The target is a peptidyl-prolyl cis-trans isomerase from Adhaeribacter.

Target sequence: MAKWIGNIFFCLWLALSAAYAQTDTTVTASGIKYVILQQGTGAKPTKNAQVRVNFTGKFKDGHIFDTSALDKKPLKVRLGRGEIIPAWEEILSLMQTGTKLIMVVPAQLGYGDKGLLSDEDGYTVPPGSDLIFEIELVDIKK

Starting nanobody, numbered sequentially along the chain: QVQLVESGGGLVQAEGSLRLSCLVSGDNIAGYLVGWYRQAPGKQREFVARIRPMGTKDYADSVRGRFTISKDNSKKTLYLQMGSLQPEDTAVYYCRLVTYGPYWGQGTQVTVSS

Modelled complex:
């Protein structure tokens, strides 16, 4: 009986320790702040790689402005072609496949003081919005 | 100066297909919201399809499964492939670009005859 109780506490302690495992907060030279939530072990994308990502983007107030869940599949992204915002170009180049992270893109690296306004689309980026992304590099295609 | 020019509209029989194009000059389209709207006579302008800044796509329920939005960032061109067209799809179709403010094209007429 005591051996089983000791094993339960030990396993719970390990699970709690894993849940509180230290994550590195990093600030890139461009001013992106990120924290790795899950470190992947796969390859990093090469220049011009095509990758698939899961993501959710939100504002500081928690409003979700975009998510790959809308298509019920990962978003296909091509690096090195100017087809995505620079913050994604930078962060994806640093990620091993299988990594999940949360990042803050400061407003000056997004849509700045002017924002984006599209009442008819139900899509608005308020002036001065930091963009918060949770992003997972799912795989690299050829 | 940003300009949007639609093309590819015309008269088509029901169940037919058309492909609309929108050429953007004066700005890039990568990383911005782009889309298609339409306005039938006597009705309010309504949403058809969009590509969000991150590349996700969204469609009005009335066109889902029949229309496909796409773009070519290098050609600065937005497309709408319209299939299984019905008379109810008759409208002026407008492309839209949202950068630091919204921009609209002048529209292209699509007429679907029965």

All structures and binding outcomes here are computational predictions, and none comes from an assay.

## Round 1: positions 33 and 57

When introduced together, Leu33Asn and Lys57Thr are predicted to improve binding. The starting nanobody has no reliable pose, but this variant finds one. Asn33, in CDR1, hydrogen-bonds to the backbone of target Leu117 and rests against Asp119 in the same loop. Thr57, in CDR2, hydrogen-bonds to target Asp71 through both backbone and side chain.

Short polar side chains plausibly suit these partners, although neither substitution can be credited separately. The variant becomes the incumbent, the design that the next round builds on and is compared with.

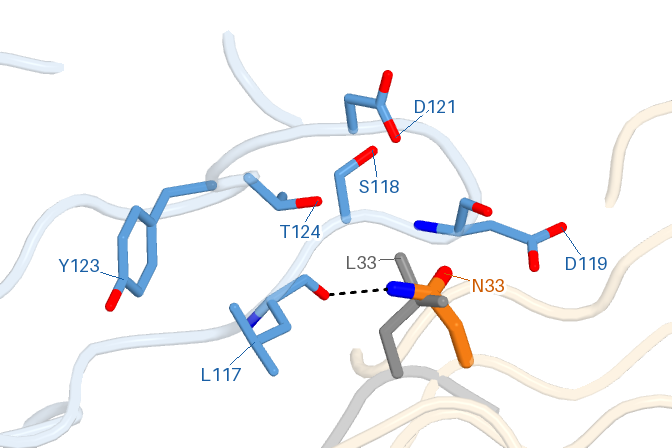
Leu33Asn near target Leu117, Ser118 and Asp119, with the old side chain in gray, the new one in orange and target residues in blue. Each close-up shows one of several predicted models, with close polar atoms joined by dashes; only those that persist from model to model count as bonds in the text.

## Round 2: positions 54 and 55

The variant with Met54Leu and Gly55Val behaves as a severely compromised binder in the prediction. In the incumbent's CDR2, Met54 sits against target Asp66 and an aromatic cluster of Phe55, Trp88 and Phe133, while Gly55 only grazes target Asp71 and Leu75.

The variant has no dependable pose to inspect. Branching at 54 could fit poorly, or valine could crowd a spot that suits glycine. Neither substitution is kept.

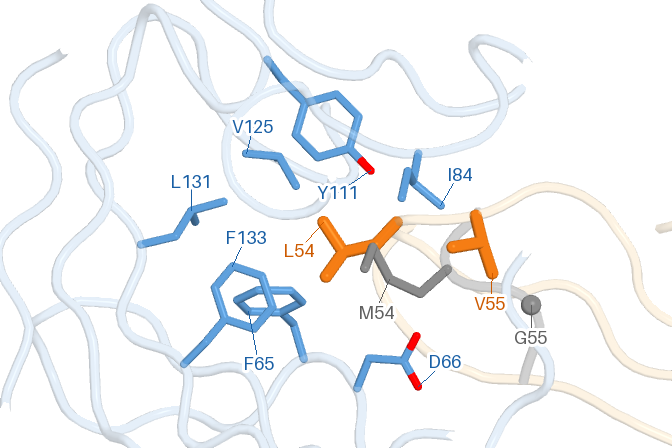
Met54Leu and Gly55Val, with target residues including Phe65, Asp66, Tyr111 and Phe133.

## Round 3: positions 54 and 57

With Met54Trp and Thr57His, the binder is expected to bind less avidly. It no longer docks convincingly, so neither the packing at 54 nor the hydrogen bonds from 57 to target Asp71 can be traced.

Tryptophan may be too bulky for the aromatic cluster, and histidine lacks threonine's hydroxyl. Either could be responsible, and the incumbent stays.

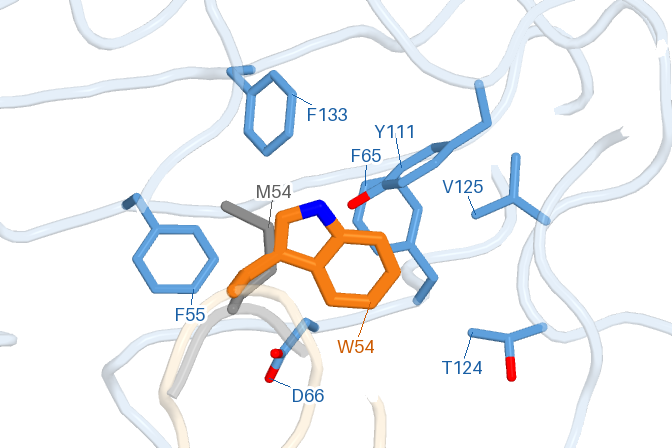
Met54Trp among target Phe55, Phe65, Asp66, Tyr111 and Phe133.

## Round 4: positions 53 and 54

Following Pro53Ala and Met54Leu, the binder is predicted to bind more tightly. Pro53 lies against target Leu116, whereas Ala53 reaches Tyr111 as well. Leu54 keeps methionine's contacts with target Phe55, Trp88 and Phe133 but drops the one with Asp66.

Removing the proline ring may let CDR2 settle differently, with leucine presenting a compact hydrophobic surface to the aromatics. Leucine is evidently acceptable here, which casts suspicion on Val55 in round 2, though that variant also had Pro53. Both substitutions carry forward.

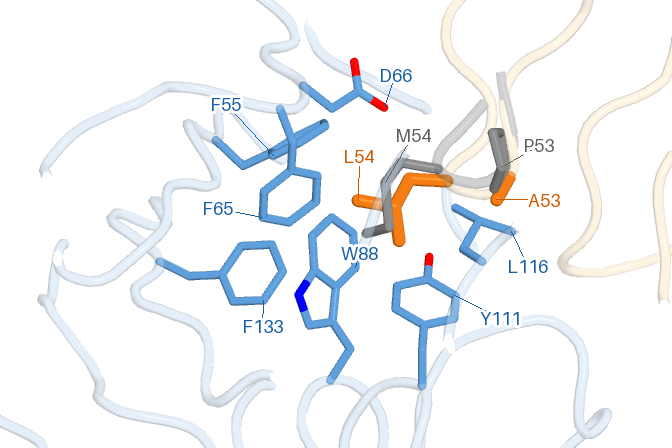
Pro53Ala and Met54Leu beside target Phe55, Trp88, Tyr111, Leu116 and Phe133.

## Round 5: positions 55 and 101

The predicted binding verdict for Gly55Ser with Gly101Tyr is much worsened. In the incumbent, Gly55 brushes target Leu75 and Gly101, in CDR3, brushes target Leu117. The variant has no credible pose.

Glycine can matter despite scant contact, because it needs little room and permits unusual backbone angles. Which replacement does the damage is unresolved, and both are dropped.

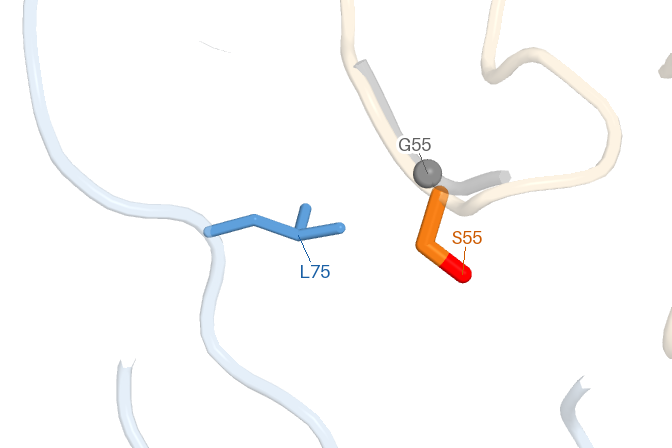
Gly55Ser next to target Leu75.

## Round 6: positions 50 and 54

Introducing Arg50Val and Leu54Ile is predicted to impair binding severely. The incumbent's Arg50, in CDR2, packs against target Asp119 and forms a salt bridge with it, while Leu54 occupies the aromatic cluster.

Valine cannot supply that charge pairing, and isoleucine moves the branch closer to the backbone. Both are plausible costs, but the variant yields no trustworthy pose to distinguish them. The incumbent is retained.

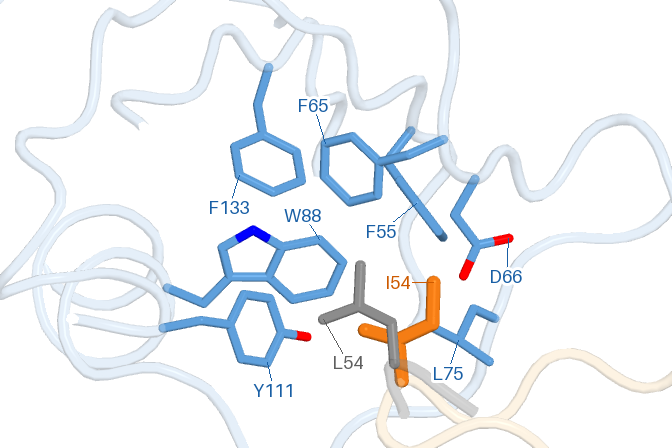
Leu54Ile, with the variant laid onto the earlier design's pose, among target Phe55, Trp88, Tyr111 and Phe133.

## Round 7: positions 98 and 100

The variant with Val98Tyr and Tyr100Ser behaves, as modelled, about like the incumbent. In CDR3, Val98 contacts target Leu117, Ser118 and Asp119, and Tyr98 keeps only Ser118 and Asp119. Tyr100 packs against and hydrogen-bonds to target Lys114, whereas Ser100 merely skims Leu117.

The Lys114 interaction therefore looks dispensable, unless the substitutions offset each other. Neither is adopted.

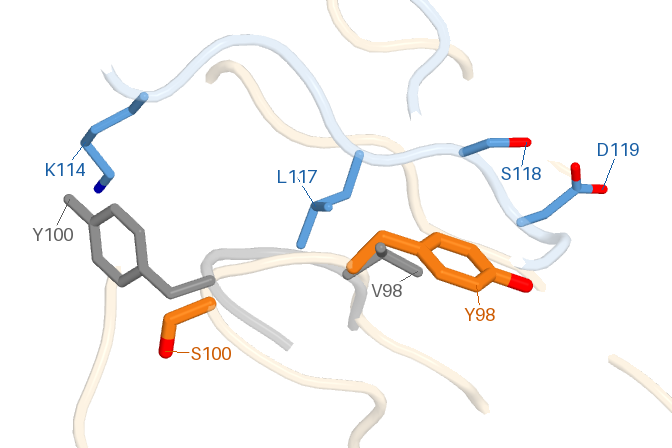
Val98Tyr and Tyr100Ser along target Lys114, Leu117, Ser118 and Asp119.

## Round 8: position 102

With Pro102Arg, the binder is expected to bind far more avidly. Pro102, in CDR3, makes no lasting contact with the target. Arg102 lies along target Leu117, Glu120 and Asp121 and hydrogen-bonds to the backbone of Ser118, Asp119, Glu120 and Gly122.

Arginine's long reach and branched array of hydrogen-bond donors seem well matched to this loop's carbonyls, and its positive charge should complement the acidic stretch. Elsewhere, Asn33 trades its bond to the target Leu117 backbone for one to Asp119, and Tyr100 loses its hydrogen bond to target Lys114. This variant is the new incumbent.

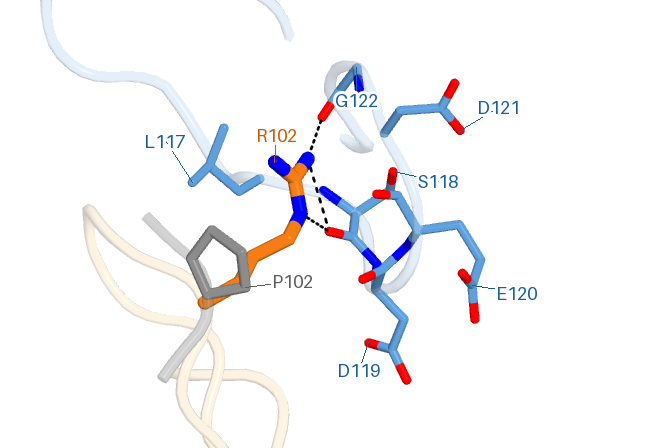
Pro102Arg beside the target loop from Leu117 to Gly122.

## Round 9: position 54

Following Leu54Ile alone, the binder is predicted to bind less tightly. Ile54 still meets target Phe55, Trp88 and Phe133, and adds Asp66, so lost contacts do not explain the decline. Branching beside the backbone may simply fit less well.

The penalty is milder than in round 6, hinting that Arg50 matters, although Arg102 may now be cushioning the change. Leu54 stays.

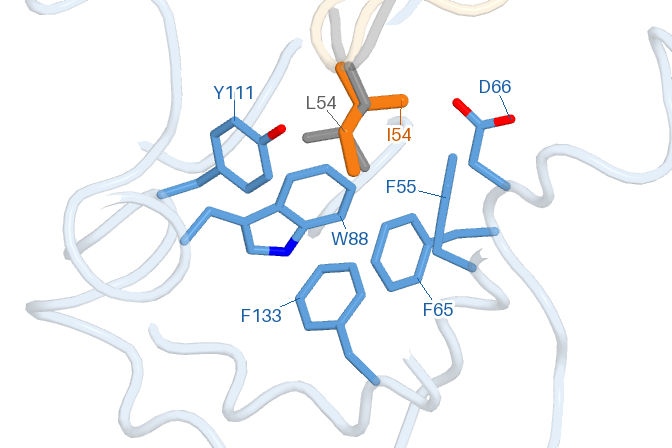
Leu54Ile among target Phe55, Asp66, Trp88 and Phe133.

## Round 10: position 102

For Arg102Leu, the computed verdict is worsened binding. Arginine's hydrogen bonds to the target loop's backbone disappear, and Leu102 only grazes target Leu117 and Ser118. Asn33 switches from target Asp119 back to the Leu117 backbone, and Val98 picks up target Ser118.

These adjustments apparently cannot make up for a side chain with neither charge nor donors. Arg102 is kept.

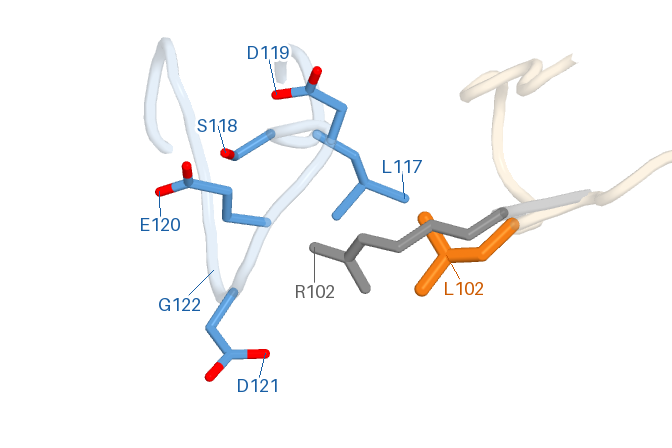
Arg102Leu facing target Leu117, Ser118, Asp119 and Glu120.

## Round 11: position 100

When introduced on its own, Tyr100Ser has essentially no predicted effect on binding. Tyrosine's packing against target Lys114 gives way to serine's faint contact with Leu117.

In agreement with round 7, the aromatic ring appears to contribute little. The incumbent keeps Tyr100.

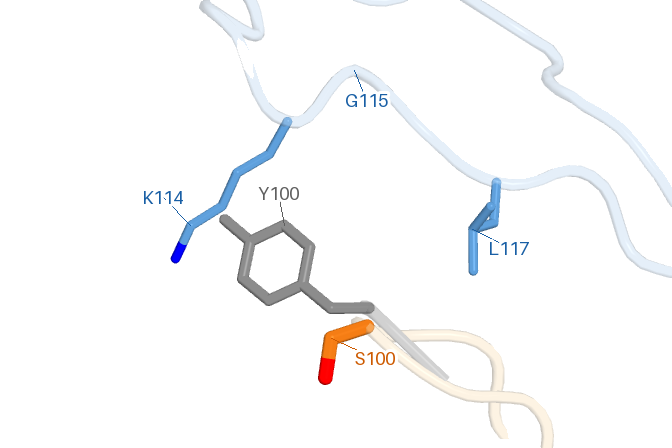
Tyr100Ser near target Lys114, Gly115 and Leu117.

## Round 12: position 102

Variant Arg102Asn is modelled as a compromised binder. Where arginine engages the target loop from Leu117 to Gly122, asparagine makes no persistent contact. Binder Asn33 and framework Tyr37 lose their hydrogen bonds to target Asp119, while Asn33 regains the Leu117 backbone and binder Arg96 packs against Asp119.

Polarity alone seems insufficient. Taken with proline and leucine, this result suggests that the position needs length and positive charge as well as donors. Arg102 remains.

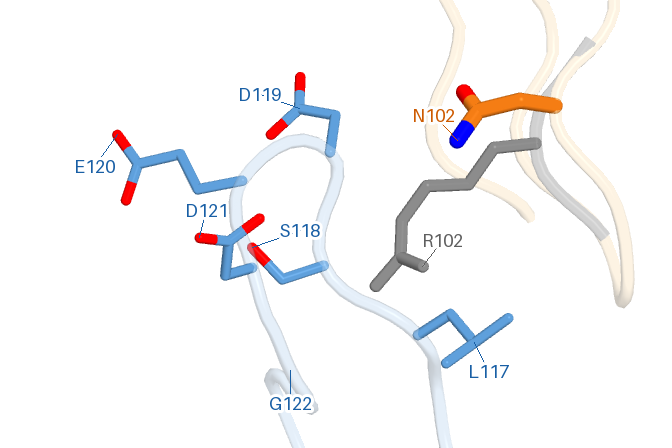
Arg102Asn alongside the target loop from Leu117 to Gly122.

## Round 13: positions 30 and 54

With Ala30Pro and Leu54Met, the binder is expected to bind much less avidly. Ala30, in CDR1, rests on target Glu83, but Pro30 only brushes Gly82. Met54 retains the aromatic cluster and adds target Asp66 and Tyr111. Farther away, Asn33 loses its hydrogen bond to target Asp119, Arg50 its packing against Asp119, and Arg102 its packing against Glu120.

Proline may distort CDR1, or methionine may shift how the binder sits. The broader contact at 54 does not rescue the pair, and both are discarded.

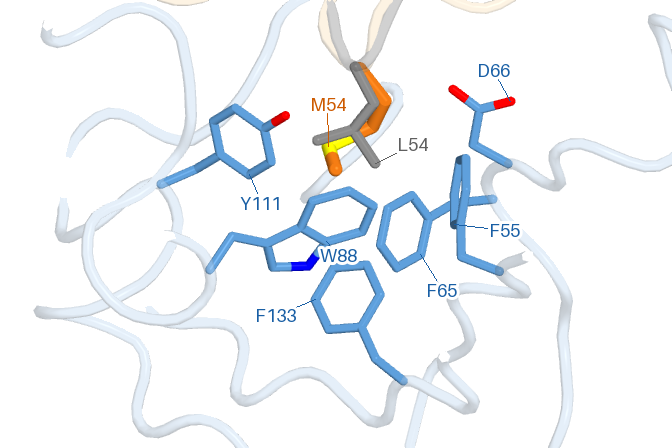
Leu54Met among target Phe55, Asp66, Trp88, Tyr111 and Phe133.

## Round 14: position 101

Following Gly101Ser, the binder is predicted to bind about as tightly as the incumbent. Both residues make only glancing contact with target Leu117.

A small side chain seems tolerated here, which leaves open whether the much larger tyrosine of round 5 would be. Gly101 is retained.

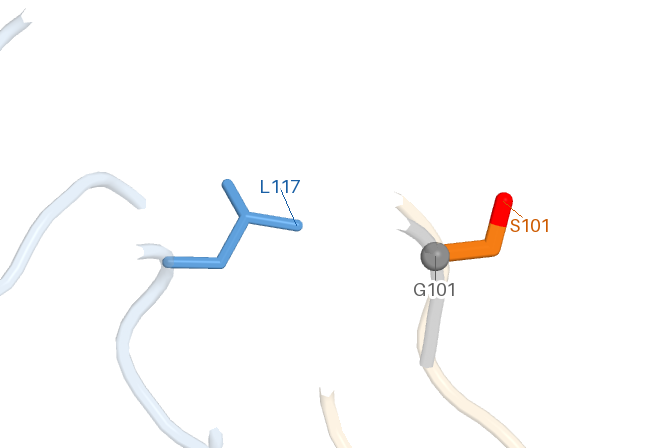
Gly101Ser next to target Leu117.

## Round 15: position 55

The predicted verdict for Gly55Ile is greatly worsened binding. Glycine hardly touches target Leu75, yet replacing it leaves no reliable pose.

This time the effect belongs to position 55 alone. The variants carrying valine or serine here also fared badly, consistent with a need for glycine's small size or backbone freedom. The incumbent stands.

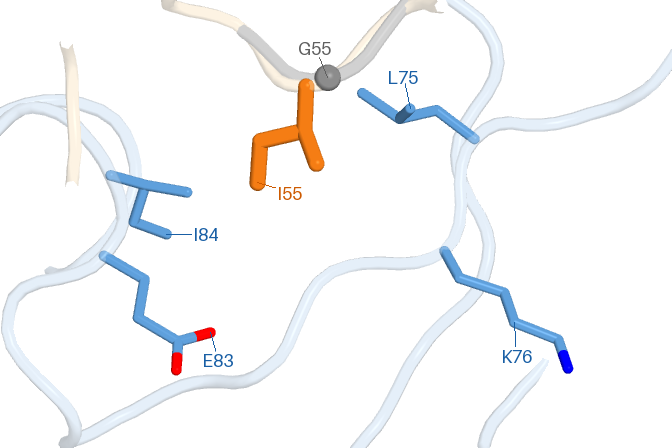
Gly55Ile near target Leu75, Lys76, Glu83 and Ile84.

## The resulting design

The best design is that of round 8, carrying Leu33Asn, Pro53Ala, Met54Leu, Lys57Thr and Pro102Arg. It has a confidently modelled interface and is predicted to bind far better than the starting nanobody.

Final sequence: QVQLVESGGGLVQAEGSLRLSCLVSGDNIAGYNVGWYRQAPGKQREFVARIRALGTTDYADSVRGRFTISKDNSKKTLYLQMGSLQPEDTAVYYCRLVTYGRYWGQGTQVTVSS

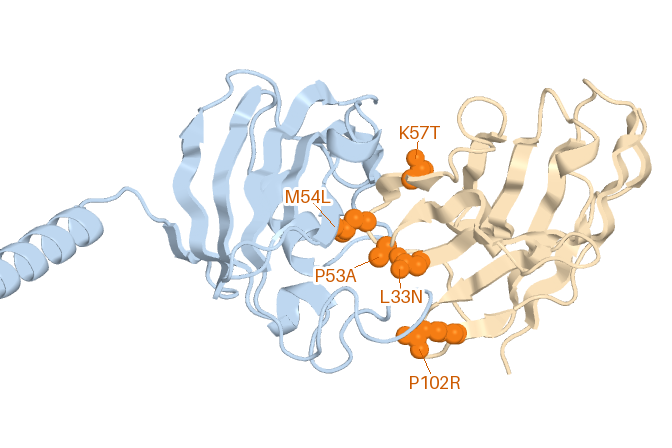
The whole final complex, with the target in pale blue, the binder in pale orange and the side chains that differ from the start as orange spheres.

## What the target wants

On the target's acidic loop, from Leu117 to Gly122, the predictions favor hydrogen-bond donors and positive charge. Arginine at binder position 102 has the clearest support, since proline, leucine and asparagine all do worse. Target Asp119 is a hub, forming a salt bridge with Arg50 and hydrogen bonds with Asn33, Tyr37 and, through its backbone, Arg96. Binder Val98 packs alongside.

At the target's aromatic cluster of Phe55, Trp88 and Phe133, they favor leucine at binder position 54, flanked by a small Ala53 and by Gly55. Short polar residues follow, with Thr56 bonding to target Asp66 and Thr57 to Asp71. Binder Ala30 and Asn73 rest against target Glu83, while positions 100 and 101 each tolerate serine.

The predictions argue against isoleucine at 54 or 55 and against giving up Arg102. Other replacements of Gly55, along with Pro30, Val50, Trp54, His57 and Tyr101, also warrant caution, though these appear only in paired substitutions.